# Side-chain edits to a nanobody against a DUF4864 protein

The target is a DUF4864 domain-containing protein from Notoacmeibacter: MKPYALGLFALSFVLSSTIGALSQDTAPWQGPIDDQLQSFQSDNGARAYSHAAPNIRRMFPTLERFMSMVEGGYPQVRKPKSWTMGPATPLSDDLIAQEVIIVGPTGKVWKALYTLQQQADGNWQISGVSLQGLKSFGV

The starting binder is a 115-residue nanobody: QVQLQESGGGLVQAGGSLRLSCAVSGIISDIEFTYWYRQAPGKQRELVAIIAQSDWTDYADSAKGRFTISRDNTKNTVYLQMDNLKPEDTAVYYCNAFDLVRDYWGQGTQVTVSS

Predicted starting complex, target first:
């Protein structure tokens, strides 16, 4: 039996356990970004909000207020079609800037800069997002 | 670094209007949120209004319908238009900006609304 044919036959009847394995190969701050974007795709606002760092929770202290901000100001994050991790830059021992390329709901491509703050328990949370439309789209 | 300077405060009678300005200096294209906060004597600082870089805005319940936050990118200035002012709006008003890493604060401008 060839070792790399295993996934096709296993996928046909055991699907839910493979999602966790995919996150093990990424940097630890990338998991919260992936989960938040997937949570927005599946309309799980509470799970998306669970990744917000304390500064975001102070600015947007309820799920309703947080979702209003994302829907009104960041539709590309609210309804992402797909995304890809770019370079990451350490800003301090506990603060990372992570570039993410996001395809928004209209198909337009955006460069996002996520900042992530490591909490006292070691978990990473999203402390900010900034978006820039790609200047030379379709290069 | 980013520096913030508020202006436009003063004394006004109830029912009057003021426009506060927050001039942002330095390189500011990365400011993600700008806010107005206020603090009355003996009270905690409270949020008044938010504007995002995307132009999304929001307001505290006490300000909604009376106050308007706006931004002029050509002047690097954020405004708070305050209409139908009430004595309970008397406070020091602070501008605050967030650039994804740091919060920056102005020194505040006094607004006094006489009855």
């Amino acid at each position: 039996m060839k070792p790399y044919a295993l996934g096709l036959f296993a996928l046909s009847f055991v699907l839910s356990s493979t999602i966790g394995a995919l996150s093990q190969d990424t940097a630890p701050w990338q998991g919260p970004i992936d989960d938040q974007l997937q949570s927005f795709q599946s309309d799980n606002g509470a799970r998306a909000y669970s990744h917000a760092a304390p500064n975001i929770r102070r600015m947007f202290p309820t799920l309703e207020r947080f979702m209003s901000m994302v829907e009104g100001g960041y539709p590309q994050v609210r309804k992402p079609k797909s995304w890809t991790m770019g370079p990451a830059t350490p800003l301090s021992d506990d603060l990372i800037a992570q570039e993410v390329i996001i395809v928004g709901p209209t198909g337009k491509v955006w460069k996002a800069l996520y900042t992530l703050q490591q909490q006292a328990d070691g978990n990473w949370q999203i402390s900010g997002v900034s978006l820039q439309g790609l200047k030379s789209f379709g290069v | 670094q980013v520096q913030l300077q508020e202006s436009g405060g003063g004394l006004v009678q109830a029912g009057g209007s003021l426009r506060l300005s927050c001039a942002v200096s330095g390189i500011i294209s990365d400011i993600e949120f700008t806010y107005w906060y206020r603090q009355a004597p003996g009270k905690q600082r409270e949020l008044v209004a938010i504007i995002a870089q995307s132009d999304w805005t929001d307001y505290a319940d006490s300000a909604k319908g009376r106050f308007t936050i706006s931004r002029d990118n050509t002047k690097n200035t954020v405004y708070l238009q305050m209409d139908n002012l009430k004595p309970e709006d008397t406070a020091v008003y602070y501008c605050n900006a967030f650039d994804l890493v740091r919060d920056y604060w102005g020194q505040g401008t006094q607004v006094t609304v006489s009855s």

Numbering is sequential along each chain and follows no antibody scheme. Every structure and outcome here is a computational prediction, with no binding measured.

The site spans helices, loops and strands. Binder F33, Y35, I50, W56 and F98 cover a largely hydrophobic patch that includes target M59, F60, M69 and Y74, while binder L100 lies against the strand at target G128 to S130. Among the polar contacts, binder E32 hydrogen-bonds to target Y74 and S130, and binder D58 and Y59 engage target R65. Each candidate makes one edit to the running best, initially the starting design.

## F33R

The predicted effect of F33R, in CDR1, is a large reduction in target engagement. The phenylalanine rests against target F60, M69 and Y74, whereas the arginine variant cannot be placed reliably. A charged group is probably costly to bury among these side chains. F33 stays.

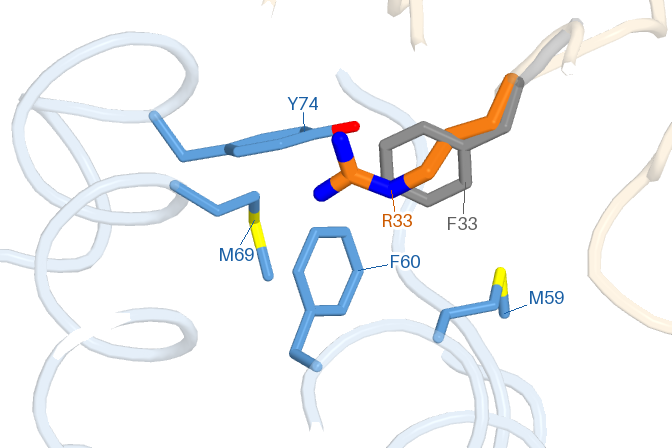
F33R laid onto the earlier pose near target M59, F60, M69 and Y74, with the old side chain gray, the new orange and target residues blue. Throughout, dashed lines are the polar contacts of just the one model drawn; the discussion ignores those that don't recur across predictions.

## L100F

Taken on its own, L100F in CDR3 is predicted to disfavor binding strongly. Leucine lies along target G128, V129 and S130 and makes a backbone hydrogen bond to target T115. Phenylalanine yields no dependable complex, perhaps because its rigid ring is too large here, and is discarded.

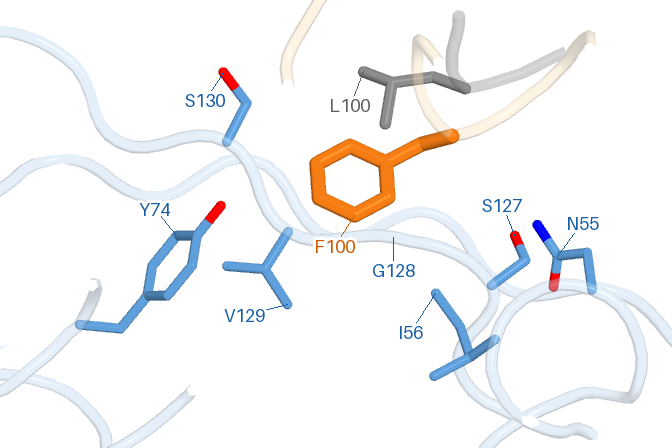
L100F near target I56, Y74 and S127 to S130.

## I28F

In predicted binding, the I28F variant is essentially unchanged. Neither side chain at this CDR1 position contacts the target consistently, so the added hydrophobic surface seems to have no partner. The edit is not kept.

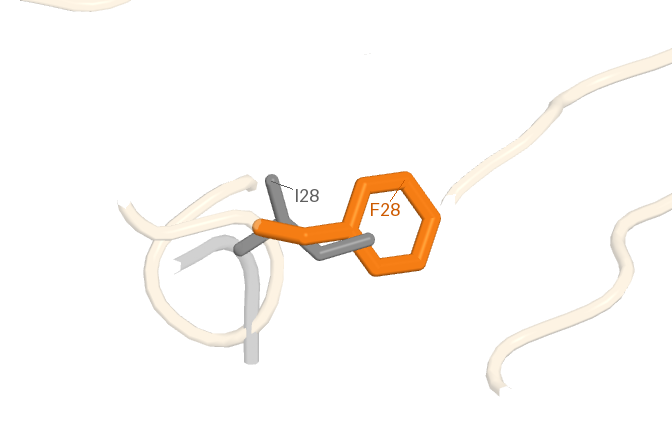
I28F, with no target residue close enough to draw.

## D58E

According to the prediction, D58E binds far worse than the running best. The CDR2 aspartate forms a salt bridge with target R65; with glutamate, the whole pose becomes uncertain. Since charge is conserved, the extra methylene may upset the local geometry. D58 remains.

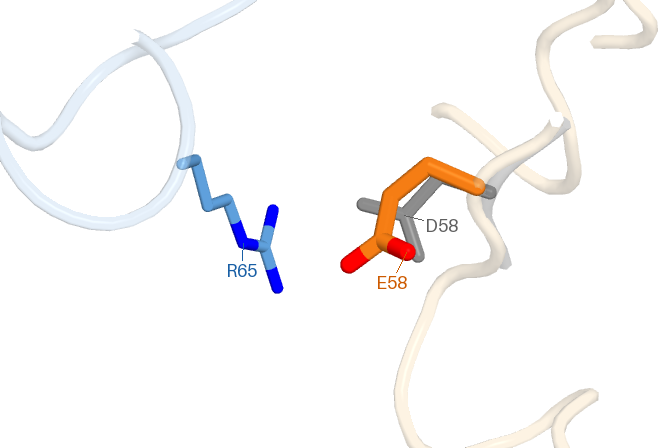
D58E beside target R65.

## I50F

Modeling suggests that I50F loosens binding greatly. Isoleucine in this CDR2 position touches target F60, but the candidate has no convincing binding mode. The larger ring plausibly crowds the patch, and I50 is retained.

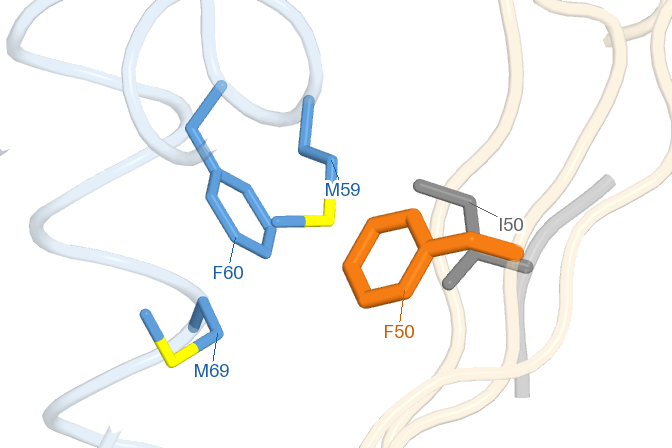
I50F near target M59, F60 and M69.

## W56M

As a result of W56M, predicted affinity falls sharply. The CDR2 tryptophan spans target F60, S68, M69, G72 and G73, while methionine leaves the complex ill-defined. Glycines expose a helix's backbone, which probably suits a broad, flat ring better than a flexible chain. W56 stays.

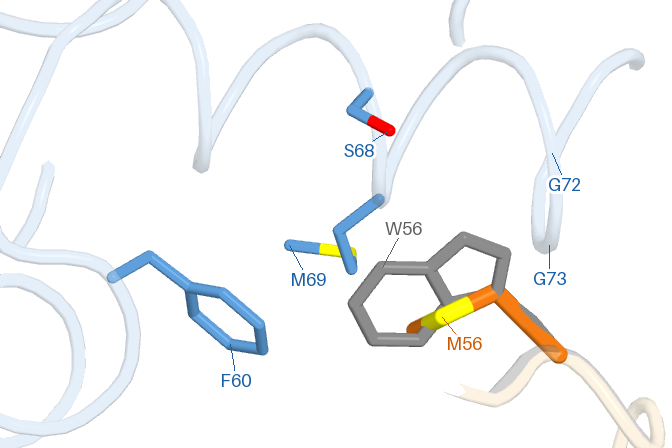
W56M laid onto the earlier pose, with target F60, S68, M69, G72 and G73.

## E32L

With E32L, in CDR1, computed target engagement is reduced relative to the running best. Leucine touches target V129 and S130 but cannot make glutamate's hydrogen bonds to target Y74 and S130. Binder L100 gains packing against target T115, and binder Y59 loses its backbone hydrogen bond to target R65. The new packing apparently does not repay the polar losses, and E32 is kept.

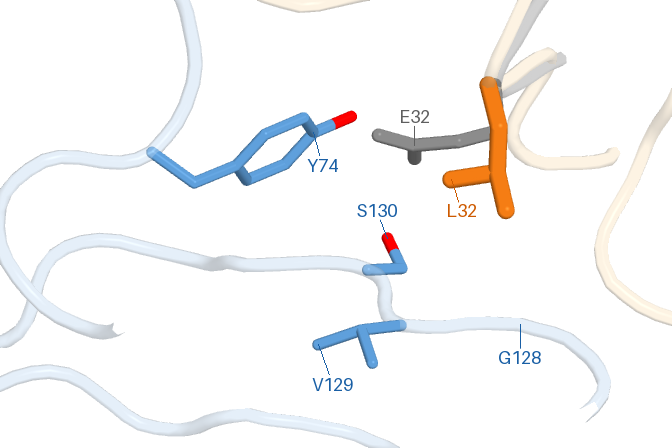
E32L near target Y74, G128, V129 and S130.

## S54T

By itself, S54T in CDR2 is predicted to favor binding. Serine only grazes target G73; threonine hydrogen-bonds to that residue's backbone and packs against both it and target Y74. The pose shifts, and binder Y59 gives up its backbone bond to target R65. The added methyl may both supply packing and orient the hydroxyl. This candidate becomes the running best.

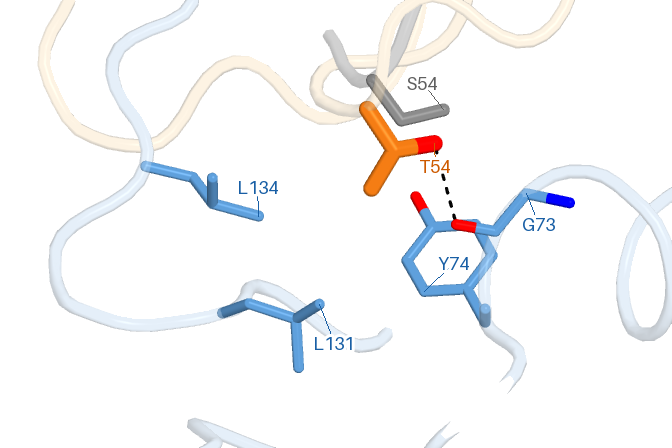
S54T near target G73, Y74, L131 and L134.

## W56E

Predicted binding of the W56E variant is severely impaired. Without the tryptophan over target F60 and the helix from S68 to G73, no reliable pose emerges. As with methionine, losing the ring is the likely cause, perhaps compounded here by charge. The edit is dropped.

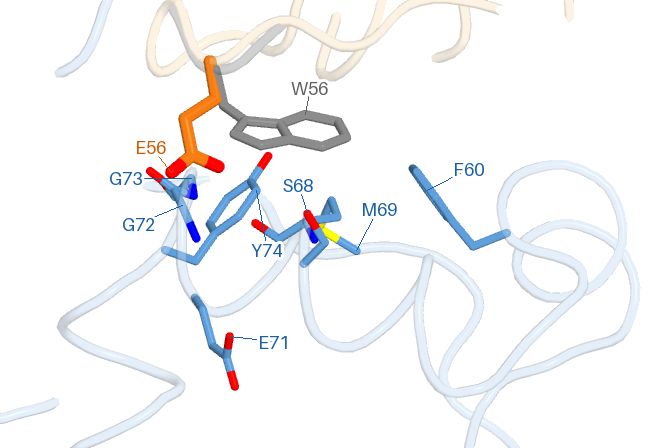
W56E laid onto the earlier pose, with target F60, S68, M69, G72 and G73.

## A52L

The prediction has A52L, in CDR2, binding better than the running best. Alanine scarcely reaches target Y74, whereas leucine meets target M69 and Y74, probably filling spare hydrophobic space.

The pose shifts too, so the gain may be distributed. In the binder's framework, L47 reaches target M59 and D61 forms a salt bridge with target R65. Binder F33 gains target I56 and loses target M69, and binder T54 leaves target Y74. A52L is carried forward with S54T.

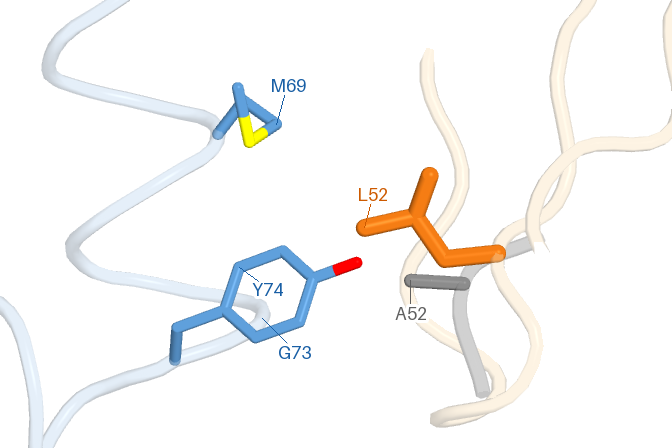
A52L near target M69, G73 and Y74.

## F33W

The modeled complex suggests that F33W tightens binding. Phenylalanine by now contacts target I56 and M59; tryptophan keeps both and adds target F60. Binder I50 moves from target F60 to M59, binder L52 loses target M69, and binder F98 loses packing against target S127. The larger ring appears to cover the hydrophobic patch more fully, and it joins the running best.

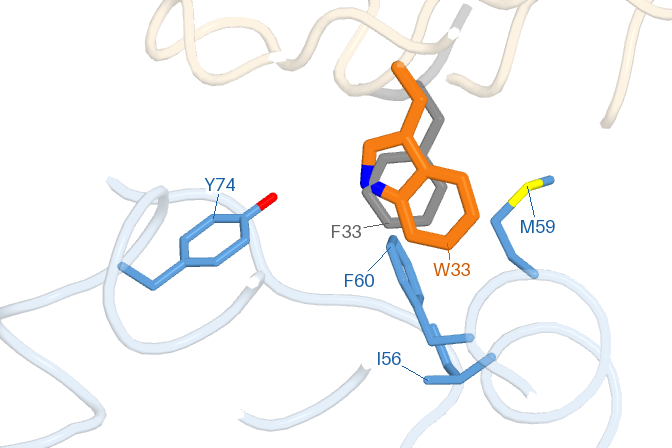
F33W near target I56, M59, F60 and Y74.

## L100V

After L100V, predicted affinity roughly holds. Valine preserves leucine's contacts with target G128 to S130 and the backbone bond to target T115, against which it also packs. Binder F98 and V101 gain contacts with target G128 and L91, respectively, while binder T54 loses its hydrogen bond to target G73. These changes may offset each other, and L100 stays.

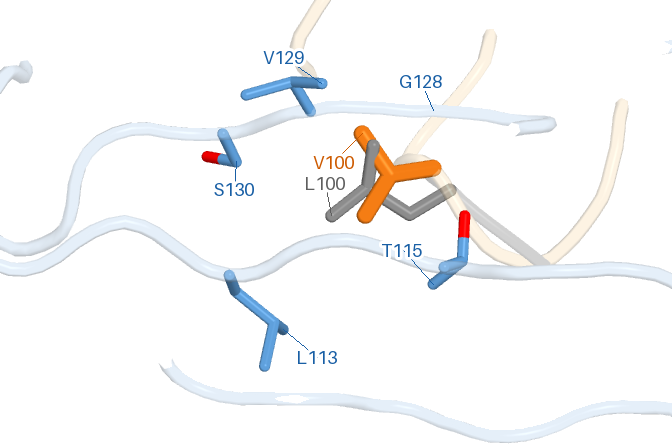
L100V near target L113, T115 and G128 to S130.

## L100W

L100W greatly reduces computed target engagement. Tryptophan still covers target G128 to S130 and packs against target T115, but leucine's backbone hydrogen bond to that residue is gone. Together with L100F, this suggests that aromatic bulk fits poorly against these strands. The candidate is set aside.

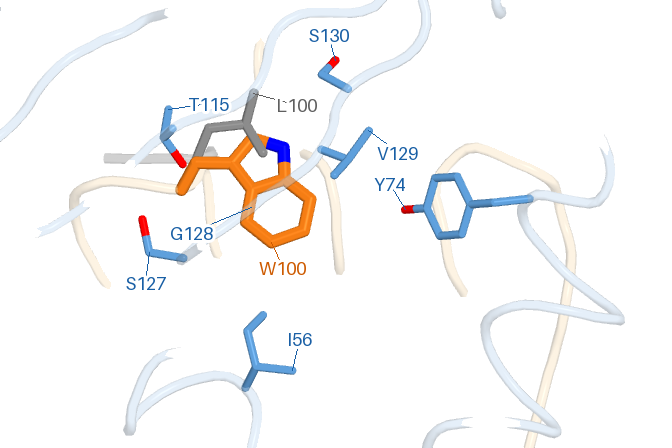
L100W near target T115 and S127 to S130.

## L52F

Taken alone, L52F is expected to disfavor binding strongly. Leucine contacts target Y74; phenylalanine adds target M69 and G73, while binder T54 loses its hydrogen bond to the latter. L100V loses that bond without evident cost, so crowding by the ring is a likelier explanation. L52 remains.

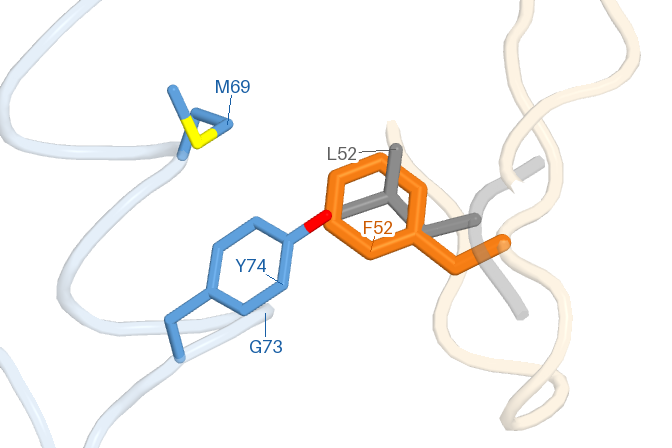
L52F near target M69, G73 and Y74.

## W33I

In modeled binding, the W33I variant is impaired. Of tryptophan's target partners, I56, M59 and F60, isoleucine retains only M59. Binder I50 and L52 regain target F60 and M69, respectively, but this seems insufficient to replace the ring. W33 is kept.

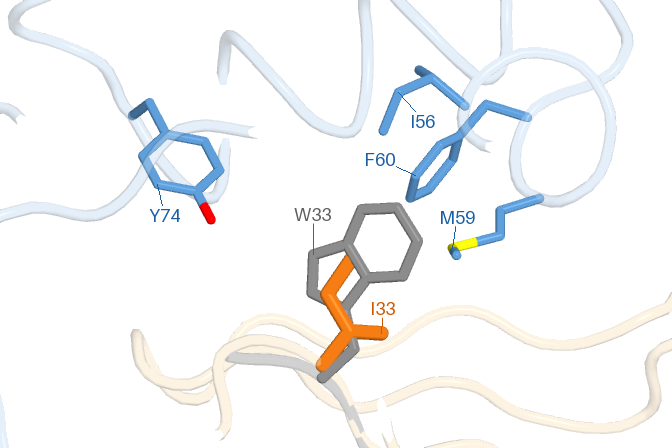
W33I near target I56, M59, F60 and Y74.

## F98W

According to the prediction, F98W in CDR3 binds about as well as the running best. Phenylalanine merely brushes target N55, S127 and G128, and tryptophan settles against the last two. Binder L100, however, loses its backbone bond to target T115, possibly canceling the gain. The edit is not adopted.

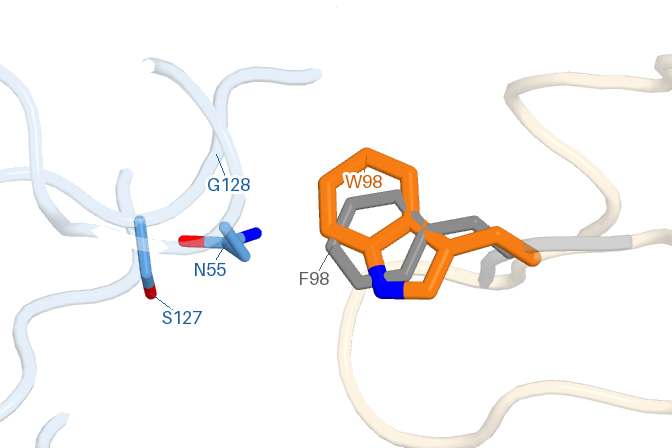
F98W near target N55, S127 and G128.

## L52I

The modeled complex indicates much looser binding with L52I. Isoleucine keeps leucine's contact with target Y74 and adds target G73, while binder I50 loses target M59. These contacts do not explain so large a drop, though branching next to the backbone may fit poorly here. Leucine stays.

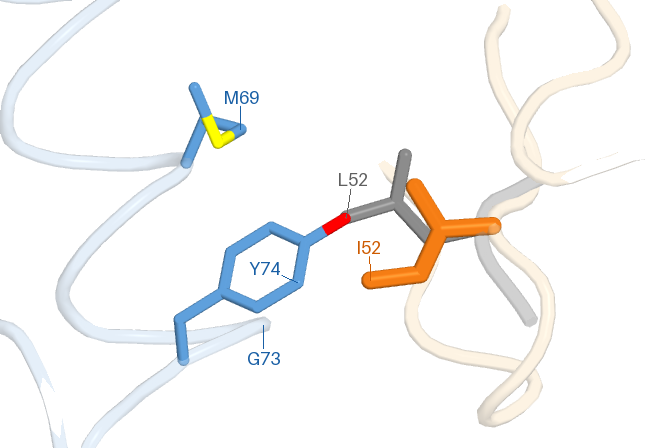
L52I near target M69, G73 and Y74.

## V101A

As a result of V101A, in CDR3, predicted affinity decreases. Valine rests against target L95, which alanine hardly reaches. Although binder L52 gains target M69 and binder L100 packs against target T115, the lost hydrophobic contact appears to matter more. V101 is retained.

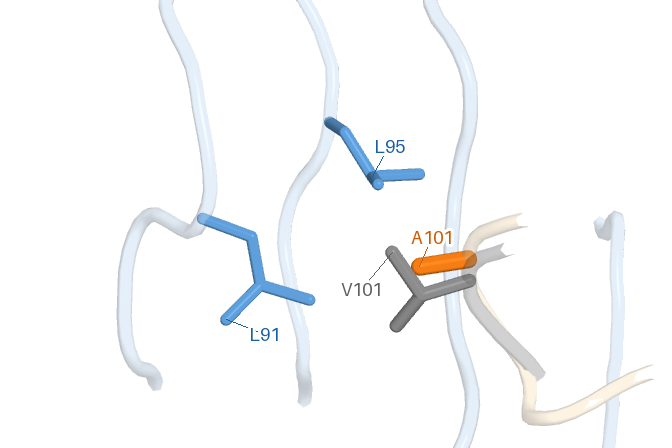
V101A near target L91 and L95.

## S54T+A52L+F33W

The best design overall carries S54T+A52L+F33W. Its interface is modeled with confidence, and it is predicted to bind far better than the starting nanobody.

Its sequence is: QVQLQESGGGLVQAGGSLRLSCAVSGIISDIEWTYWYRQAPGKQRELVAIILQTDWTDYADSAKGRFTISRDNTKNTVYLQMDNLKPEDTAVYYCNAFDLVRDYWGQGTQVTVSS

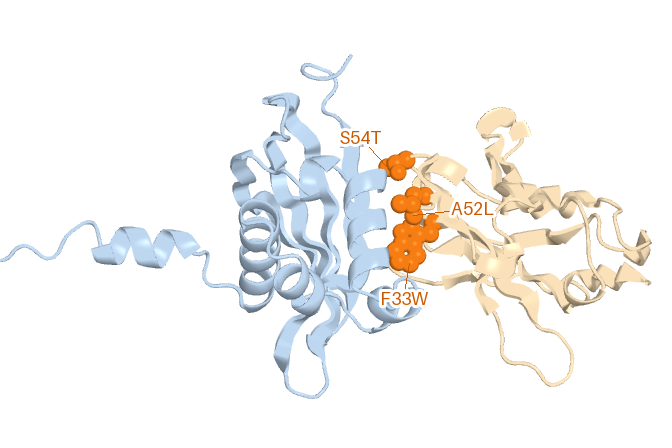
The whole final complex, target pale blue and binder pale orange, with the S54T+A52L+F33W side chains as orange spheres.

For this target, the predictions favor broad aromatic rings at two binder positions: W33 over target I56, M59 and F60, and W56 across the helical surface at target G72 and G73. Elsewhere they favor closely fitted aliphatic side chains on the binder: I50 against target M59, L52 against target Y74, leucine or valine at 100 along target G128 to S130, and V101 against target L95. Binder Y35 and L47 also surround target M59, although neither is varied.

The favored polar contacts are binder E32 bonding to target Y74 and S130, and binder T54 bonding to the backbone of target G73. Target R65 takes an acidic partner from the binder, D58 at the start and D61 in the final complex.

The predictions argue against charge at binder positions 33 and 56, aromatic rings at 50, 52 and 100, leucine at 32, and smaller side chains at 33, 56 and 101. Even the conservative D58E and L52I carry large predicted penalties, suggesting that side-chain shape matters here alongside chemical class.